# Designing a minibinder for a Campylobacter AraC family transcriptional regulator

Target sequence: MADQLYPAYGHVQTPIEALSFYRQSEPSDFIATIYEPSVYLCLRGGKMVEFSGKQYRYDTQKFLLCASDLPLLGRVEHCPFLSVSIKFQSEDILEALKEIEGQSHAGRLP

Starting binder: MMASDLAEALKDRGMVVAERSDLLVFLRRLAKTMKKNDRVDDKDLEKFEKVIEAVEEFIEEEEE

Folding the sequences together gives this model.
Amino acid sequence: MADQLYPAYGHVQTPIEALSFYRQSEPSDFIATIYEPSVYLCLRGGKMVEFSGKQYRYDTQKFLLCASDLPLLGRVEHCPFLSVSIKFQSEDILEALKEIEGQSHAGRLP
Amino acid sequence: MMASDLAEALKDRGMVVAERSDLLVFLRRLAKTMKKNDRVDDKDLEKFEKVIEAVEEFIEEEEE
């Protein structure tokens, strides 16, 4: 079994079940992973994910939001890499976006 | 970036990469939604809010 996430080395689970950290010191080849409904943000470095033949990059300036289980190819491109993963339910993600849209309309429009 | 742009991308392909300037607004709303929906207890919510504070400080340092 090839566990490319290295739980004791690369993955750090916090006491909050939904919250974890991932660290990687060197760039990697593509690794196929199923991304769960989550927010992924970078504190250091950057990572590229590939979905349906398109490439998306997130780093300290951009975050990745997934609303469903997605099979992505990921490659850490810039190291040292440190990211935070925060897991959510898909319905909470969609509800939060709907409330932000409603608040924006109520607060800005005549 | 507007929240409606994020919602459209999520409906279209299930994922989006977005600017960090939208992150705090989204995380704060999400924390309230999780509390409203009873997804977390008060102890875990307090820890999550500390994570939001750390992200806020990180963003402020980068803006300067």

All structures and binding outcomes here are computed predictions of the interface, with no experiment behind them.

## The binder's strand and the helices beside it

Round 1. Binder V17, in the strand, touches target K62 and L64, while L23 in helix 2 meets target L41 and F63. What do V17L and L23A do together?

Prediction: Computed binding holds level, so the starting design remains the incumbent, the best so far. L17 trades target K62 for Y56, R57 and Y58, and A23 keeps only F63. Gains and losses may cancel.

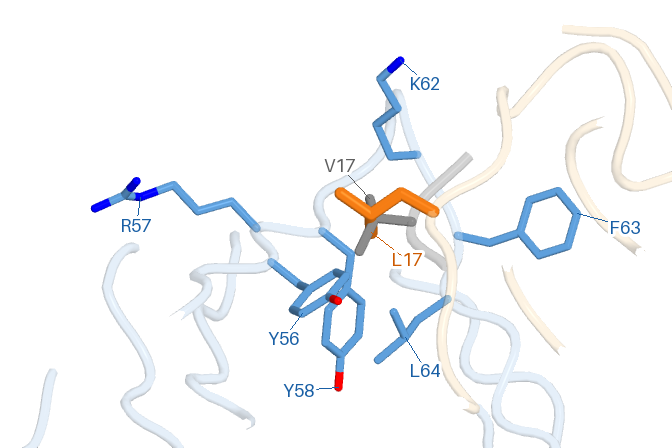
V17L beside target Y56, R57, Y58, K62 and L64, with the old side chain gray, the new one orange and target residues blue. Only one of the repeated predictions is pictured each time, with dashes for its possible hydrogen bonds; the text goes by what most predictions agree on, which may be fewer bonds.

Round 2. Binder T33 lies against target D92 and E95, and F48 in helix 3 against target F88. How do T33V and F48L fare?

Prediction: The pair ranks about the same and is dropped. V33 adds target A96, while the smaller L48 exchanges F88 for I86.

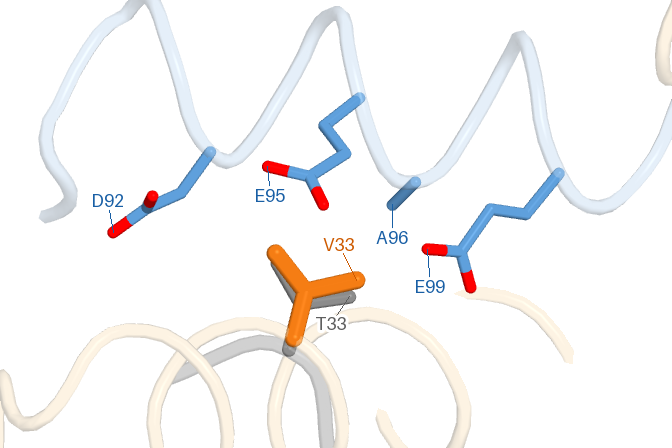
T33V with target D92, E95 and A96.

Round 3. Binder V25 grazes target I100, and E62 grazes target Q61. Do V25L and E62A matter?

Prediction: Computed binding hardly moves, and neither is kept. L25 sits more fully against target I100, and A62 has no lasting contact. Both positions seem peripheral.

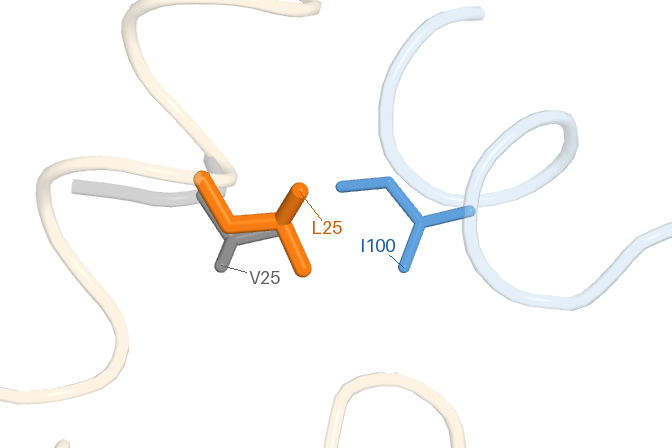
V25L beside target I100.

## The polar rim

Round 4. Binder S4, in helix 1, just brushes target E101. What happens with the positively charged S4R?

Prediction: The ranking is essentially unchanged, and serine stays. R4 also only brushes target E101; a nearby opposite charge does not guarantee a salt bridge.

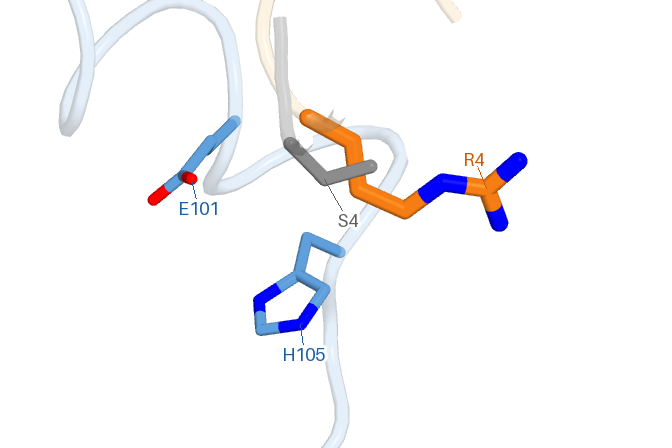
S4R near target E101 and H105.

Round 5. Binder K36 forms salt bridges with target E95 and E99. How does K36R compare?

Prediction: It ties with the incumbent and is set aside. R36 bridges only to target E99, suggesting that one partner is enough here.

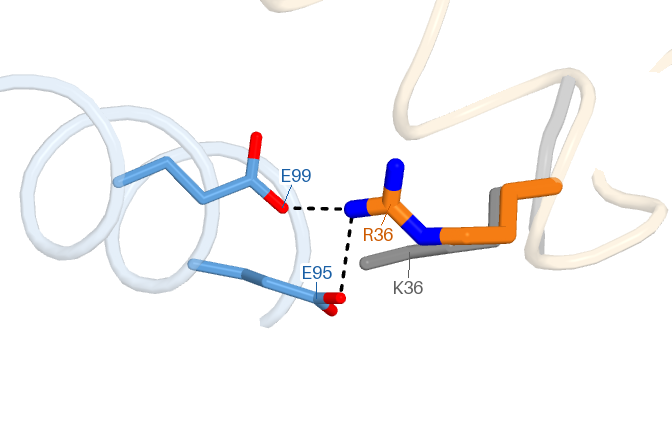
K36R with target E95 and E99.

Round 6. Binder E19 makes a salt bridge with target K62. What follows from reversing its charge with E19K?

Prediction: Computed binding is about the same, and the incumbent stands. K19 only skims target Q61, K62 and F63. The lost bridge probably contributes little, as is common for surface ion pairs.

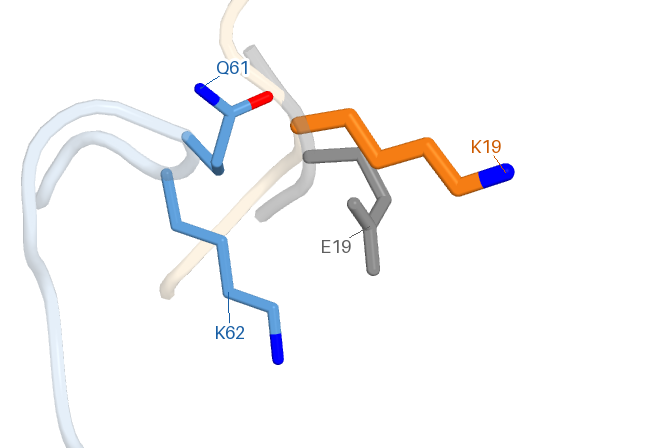
E19K near target Q61 and K62.

## Helix 2 and its neighbours

Round 7. Binder L27 rests on target F88. What does L27P do in the middle of a helix?

Prediction: The design ranks much as before and is not adopted. P27 meets target L41 and F63 instead, and helix 1 contacts shift. Proline usually strains a helix, and the contacts do not explain this tolerance.

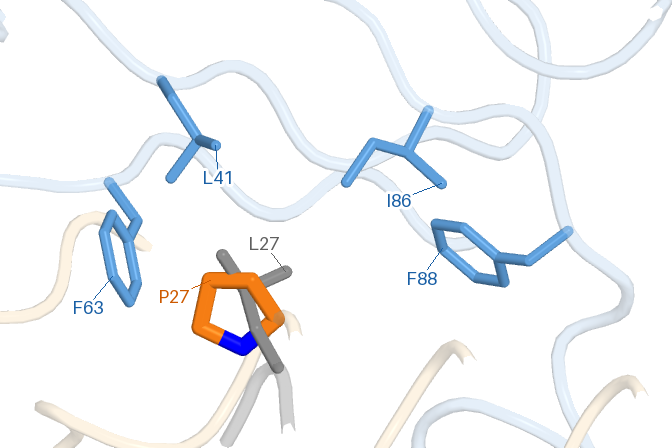
L27P among target L41, F63, I86 and F88.

Round 8. Binder R20 hydrogen-bonds to the backbone of target T60 and Q61. Binder R39, in a loop, touches target Q89 and forms a salt bridge with D92. What about R20H with R39K?

Prediction: Computed binding goes down, and both are discarded. H20 keeps those hydrogen bonds and adds target L41, K62 and F63; K39 bridges to E91 and D92 but leaves Q89. Binder R29 loses packing with target A96 and E99. Either substitution could be responsible.

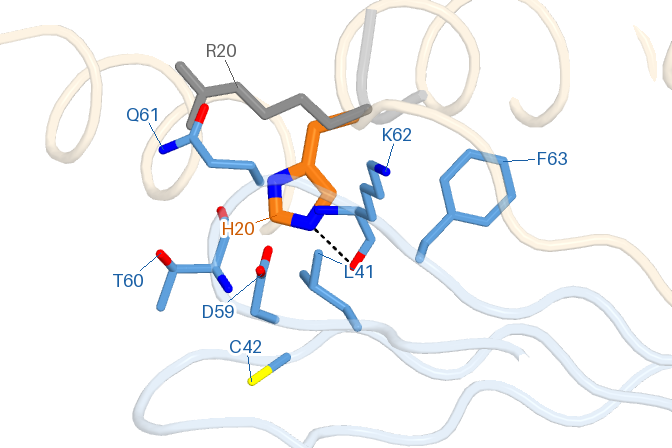
R20H with target L41, T60, Q61, K62 and F63.

Round 9. Binder L6 contacts target L97, and T33 contacts target D92 and E95. How do L6M and T33V combine?

Prediction: The pair is predicted to boost binding and becomes the incumbent. M6 retains target L97, and V33 again reaches A96. Better nonpolar packing along this target helix is plausible, but neither substitution is tested alone, and T33V brought no gain alongside F48L.

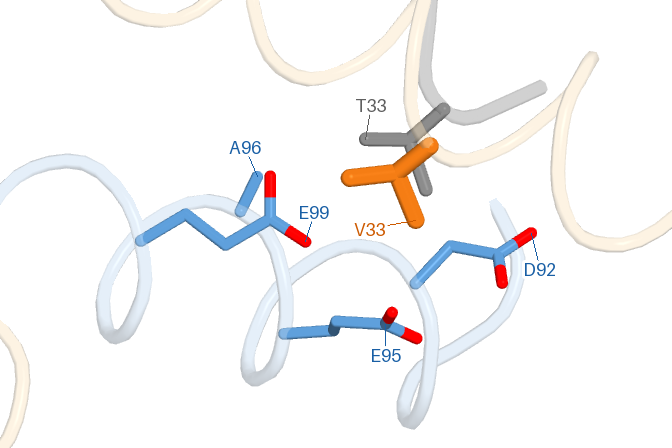
T33V against target D92, E95 and A96.

Round 10. Binder L30 touches target F88, D92 and A96, while R39 now bridges to both target E91 and D92. What comes of L30M with R39K?

Prediction: Computed binding stays level, so neither is retained. M30 gains target I93 and loses A96, and K39 gives up both salt bridges. One change may mask the other.

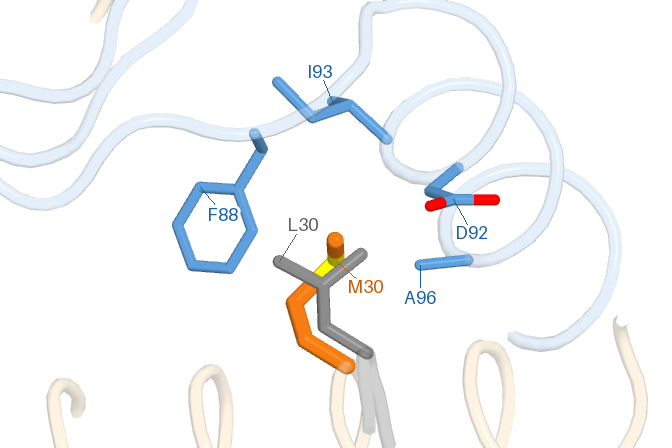
L30M among target F88, D92, I93 and A96.

Round 11. Binder R20 holds the backbone of target T60 and Q61. What does removing its charge with R20Q do?

Prediction: The rank barely changes, and arginine stays. Q20 preserves both hydrogen bonds, so the charge appears dispensable in this setting.

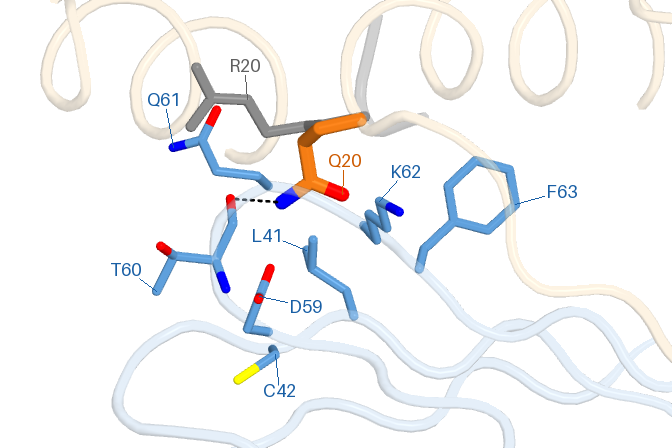
R20Q beside target T60 and Q61.

## The strand pairing and the hydrophobic face

Round 12. Binder M6 lies against target L97, and A18 meets target F63 through both backbone and side chain. How do M6A and A18I fare?

Prediction: The pair is predicted to destabilize the complex and is rejected. I18 adds target L65, but A6 scarcely reaches L97. Lost packing at position 6 may be the cost, though it is not isolated.

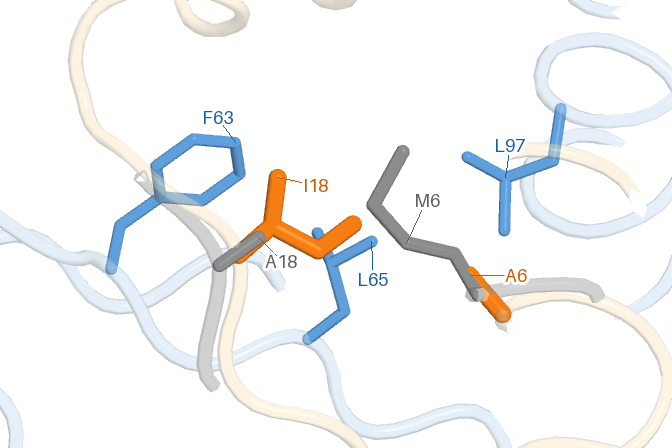
A18I and M6A with target F63, L65 and L97.

Round 13. Binder E19 pairs with target K62, and V51 touches target L19. What do E19M and V51D do?

Prediction: The design ranks worse, leaving the incumbent in place. M19 touches target K62 without a salt bridge, D51 loses steady contact, and binder K47 leaves target I16. Since E19K was tolerated, the likelier cause is a charged aspartate facing a nonpolar patch.

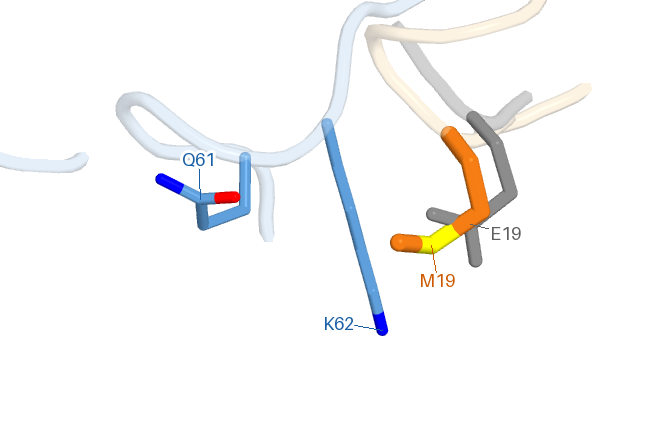
E19M near target Q61 and K62.

Round 14. Binder L30 still sits against target F88, D92 and A96. What does L30M do alone?

Prediction: Computed binding goes up, and this becomes the incumbent. M30 keeps all three partners and adds target I93, probably because its flexible side chain fills the space better. R39K may therefore have cancelled this benefit in round 10.

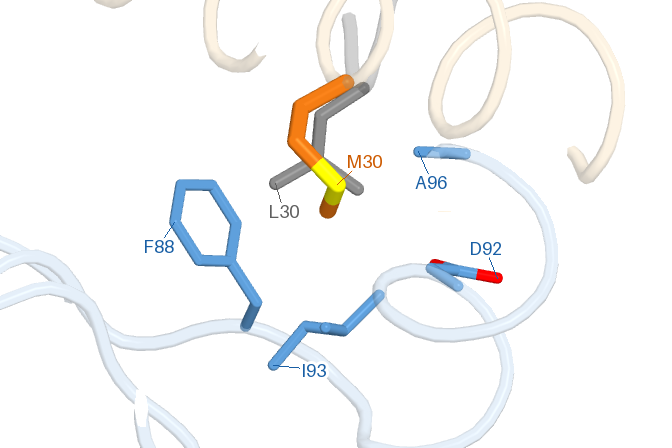
L30M with target F88, D92, I93 and A96.

Round 15. Binder A18 pairs with target F63, and R20 bonds to the backbone of target T60 and Q61. What happens with A18I and R20Q together?

Prediction: They are predicted to diminish binding and are not kept. I18 does not reach target L65 here, Q20 loses both hydrogen bonds, and binder L10 leaves target L65 and L94. R20Q was neutral earlier, so the nearby substitutions may interfere with each other.

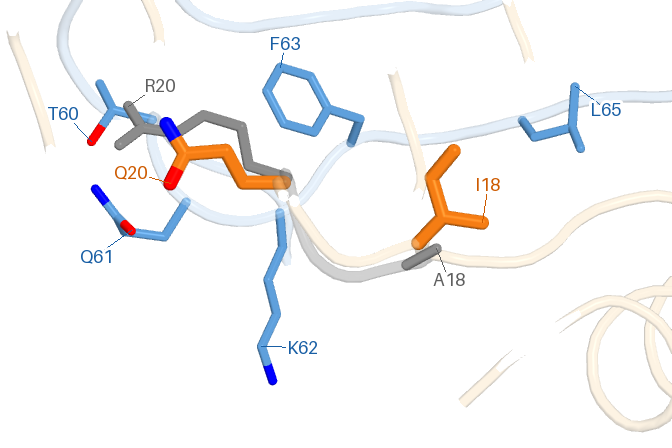
R20Q and A18I beside target T60, Q61, F63 and L65.

Round 16. Binder A18 lies against target F63, which binder D22 only grazes. How about A18I with D22Y?

Prediction: This combination is predicted to stabilize the complex and takes over as the incumbent. I18 contacts target F63 and L65, while Y22 remains marginal. The extra nonpolar packing may help, but I18 also reached L65 in round 12, so its value seems to depend on accompanying substitutions.

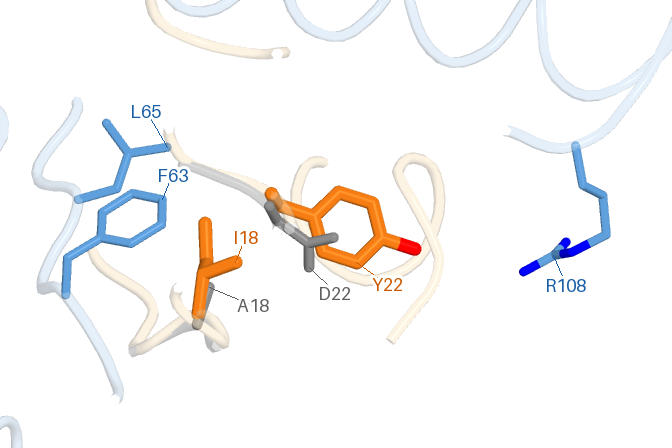
A18I and D22Y with target F63, L65 and R108.

## The N-terminus and flanking contacts

Round 17. Binder M1 has no persistent target contact, and L23 touches target F63. What do M1H and L23A do?

Prediction: Computed binding falls sharply, and both are dropped. H1 makes no steady contact either, and A23 still meets target F63. Binder V17 loses target R57, and binder E62 its hydrogen bond to target Q61, but these small changes do not explain so large a fall.

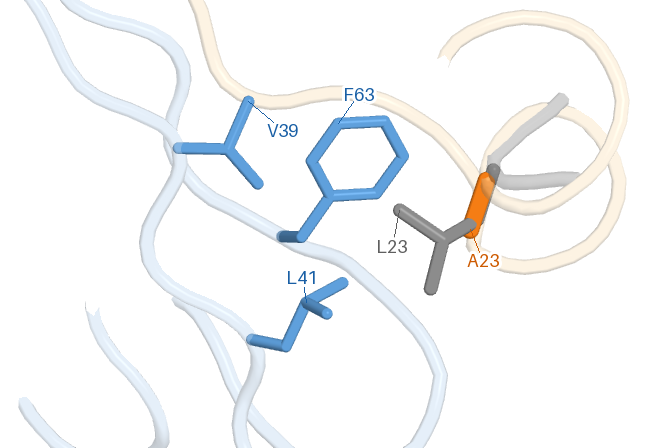
L23A with target V39, L41 and F63.

Round 18. Binder V51 rests against target L19. How does the slightly larger V51I compare?

Prediction: It ranks alongside the incumbent, so valine stays. I51 keeps target L19 and adds I16. Together with round 13, this suggests that nonpolar character matters more here than added size.

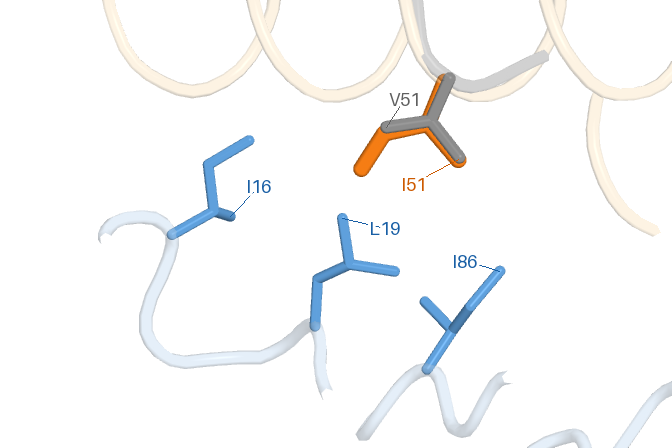
V51I beside target I16, L19 and I86.

Round 19. Binder M1 remains free of steady contact, while V17 touches target Y56, R57, Y58 and K62. What follows from M1H with V17L?

Prediction: The design ranks far worse, and the incumbent stays. H1 makes a backbone hydrogen bond to target E101, L17 touches only Y56 and L64, and binder I18 loses target L65. M1H is common to both large falls, while V17L and L23A were tolerated together in round 1. That casts suspicion on M1H, though it is never tested alone and the surrounding sequence has changed.

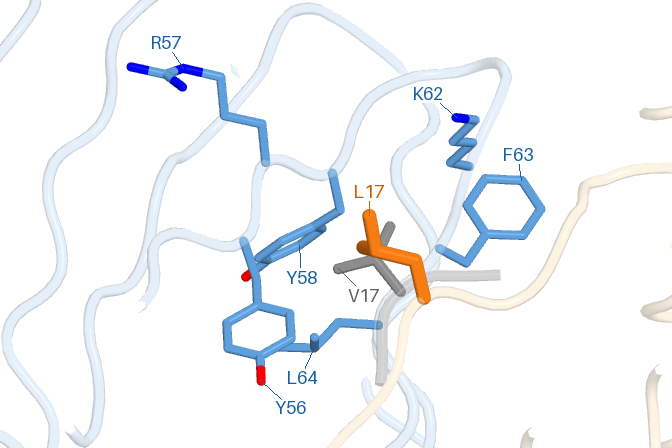
V17L with target Y56, R57, Y58, K62 and L64.

## What this target wants

The best design comes from round 16 and carries L6M, A18I, D22Y, L30M and T33V. It ranks far better than the start, with a confidently predicted interface.

Final binder: MMASDMAEALKDRGMVVIERSYLLVFLRRMAKVMKKNDRVDDKDLEKFEKVIEAVEEFIEEEEE

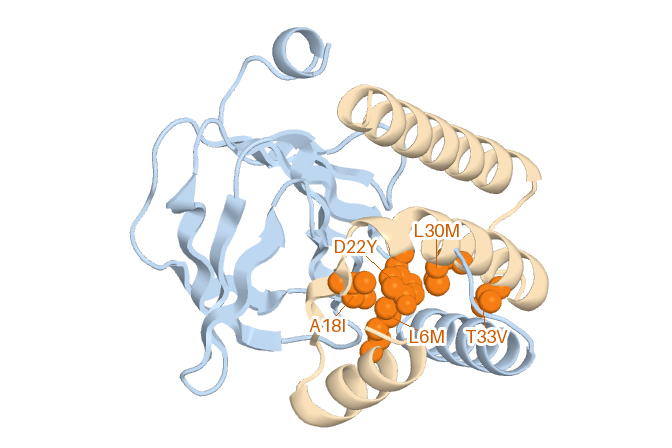
The whole final complex, target pale blue and binder pale orange, with side chains that differ from the start as orange spheres.

The predictions favor a binder whose G14, V16 and I18 pair backbone to backbone with target A67, L65 and F63. Binder M15 and V17 cover the neighbouring surface around target Y56, and R20 holds the backbone of target T60 and Q61.

They also favor nonpolar side chains along the target helix and nearby F88. Binder M6 and F26 meet target L97, V33 meets A96, and M30 reaches F88, I93 and A96. Only L30M shows a predicted gain on its own; L6M with T33V, and A18I with D22Y, are supported as pairs. Binder position 51 appears to suit valine or isoleucine.

At the rim, positively charged binder R29, K36 and R39 complement the target's acidic E91, D92, E95 and E99, with arginine looking safer than lysine at position 39. The charge at binder position 19 seems to matter little.

On the evidence of paired substitutions, the predictions argue against histidine at binder position 1, alanine at 6, aspartate at 51, and combining A18I with R20Q.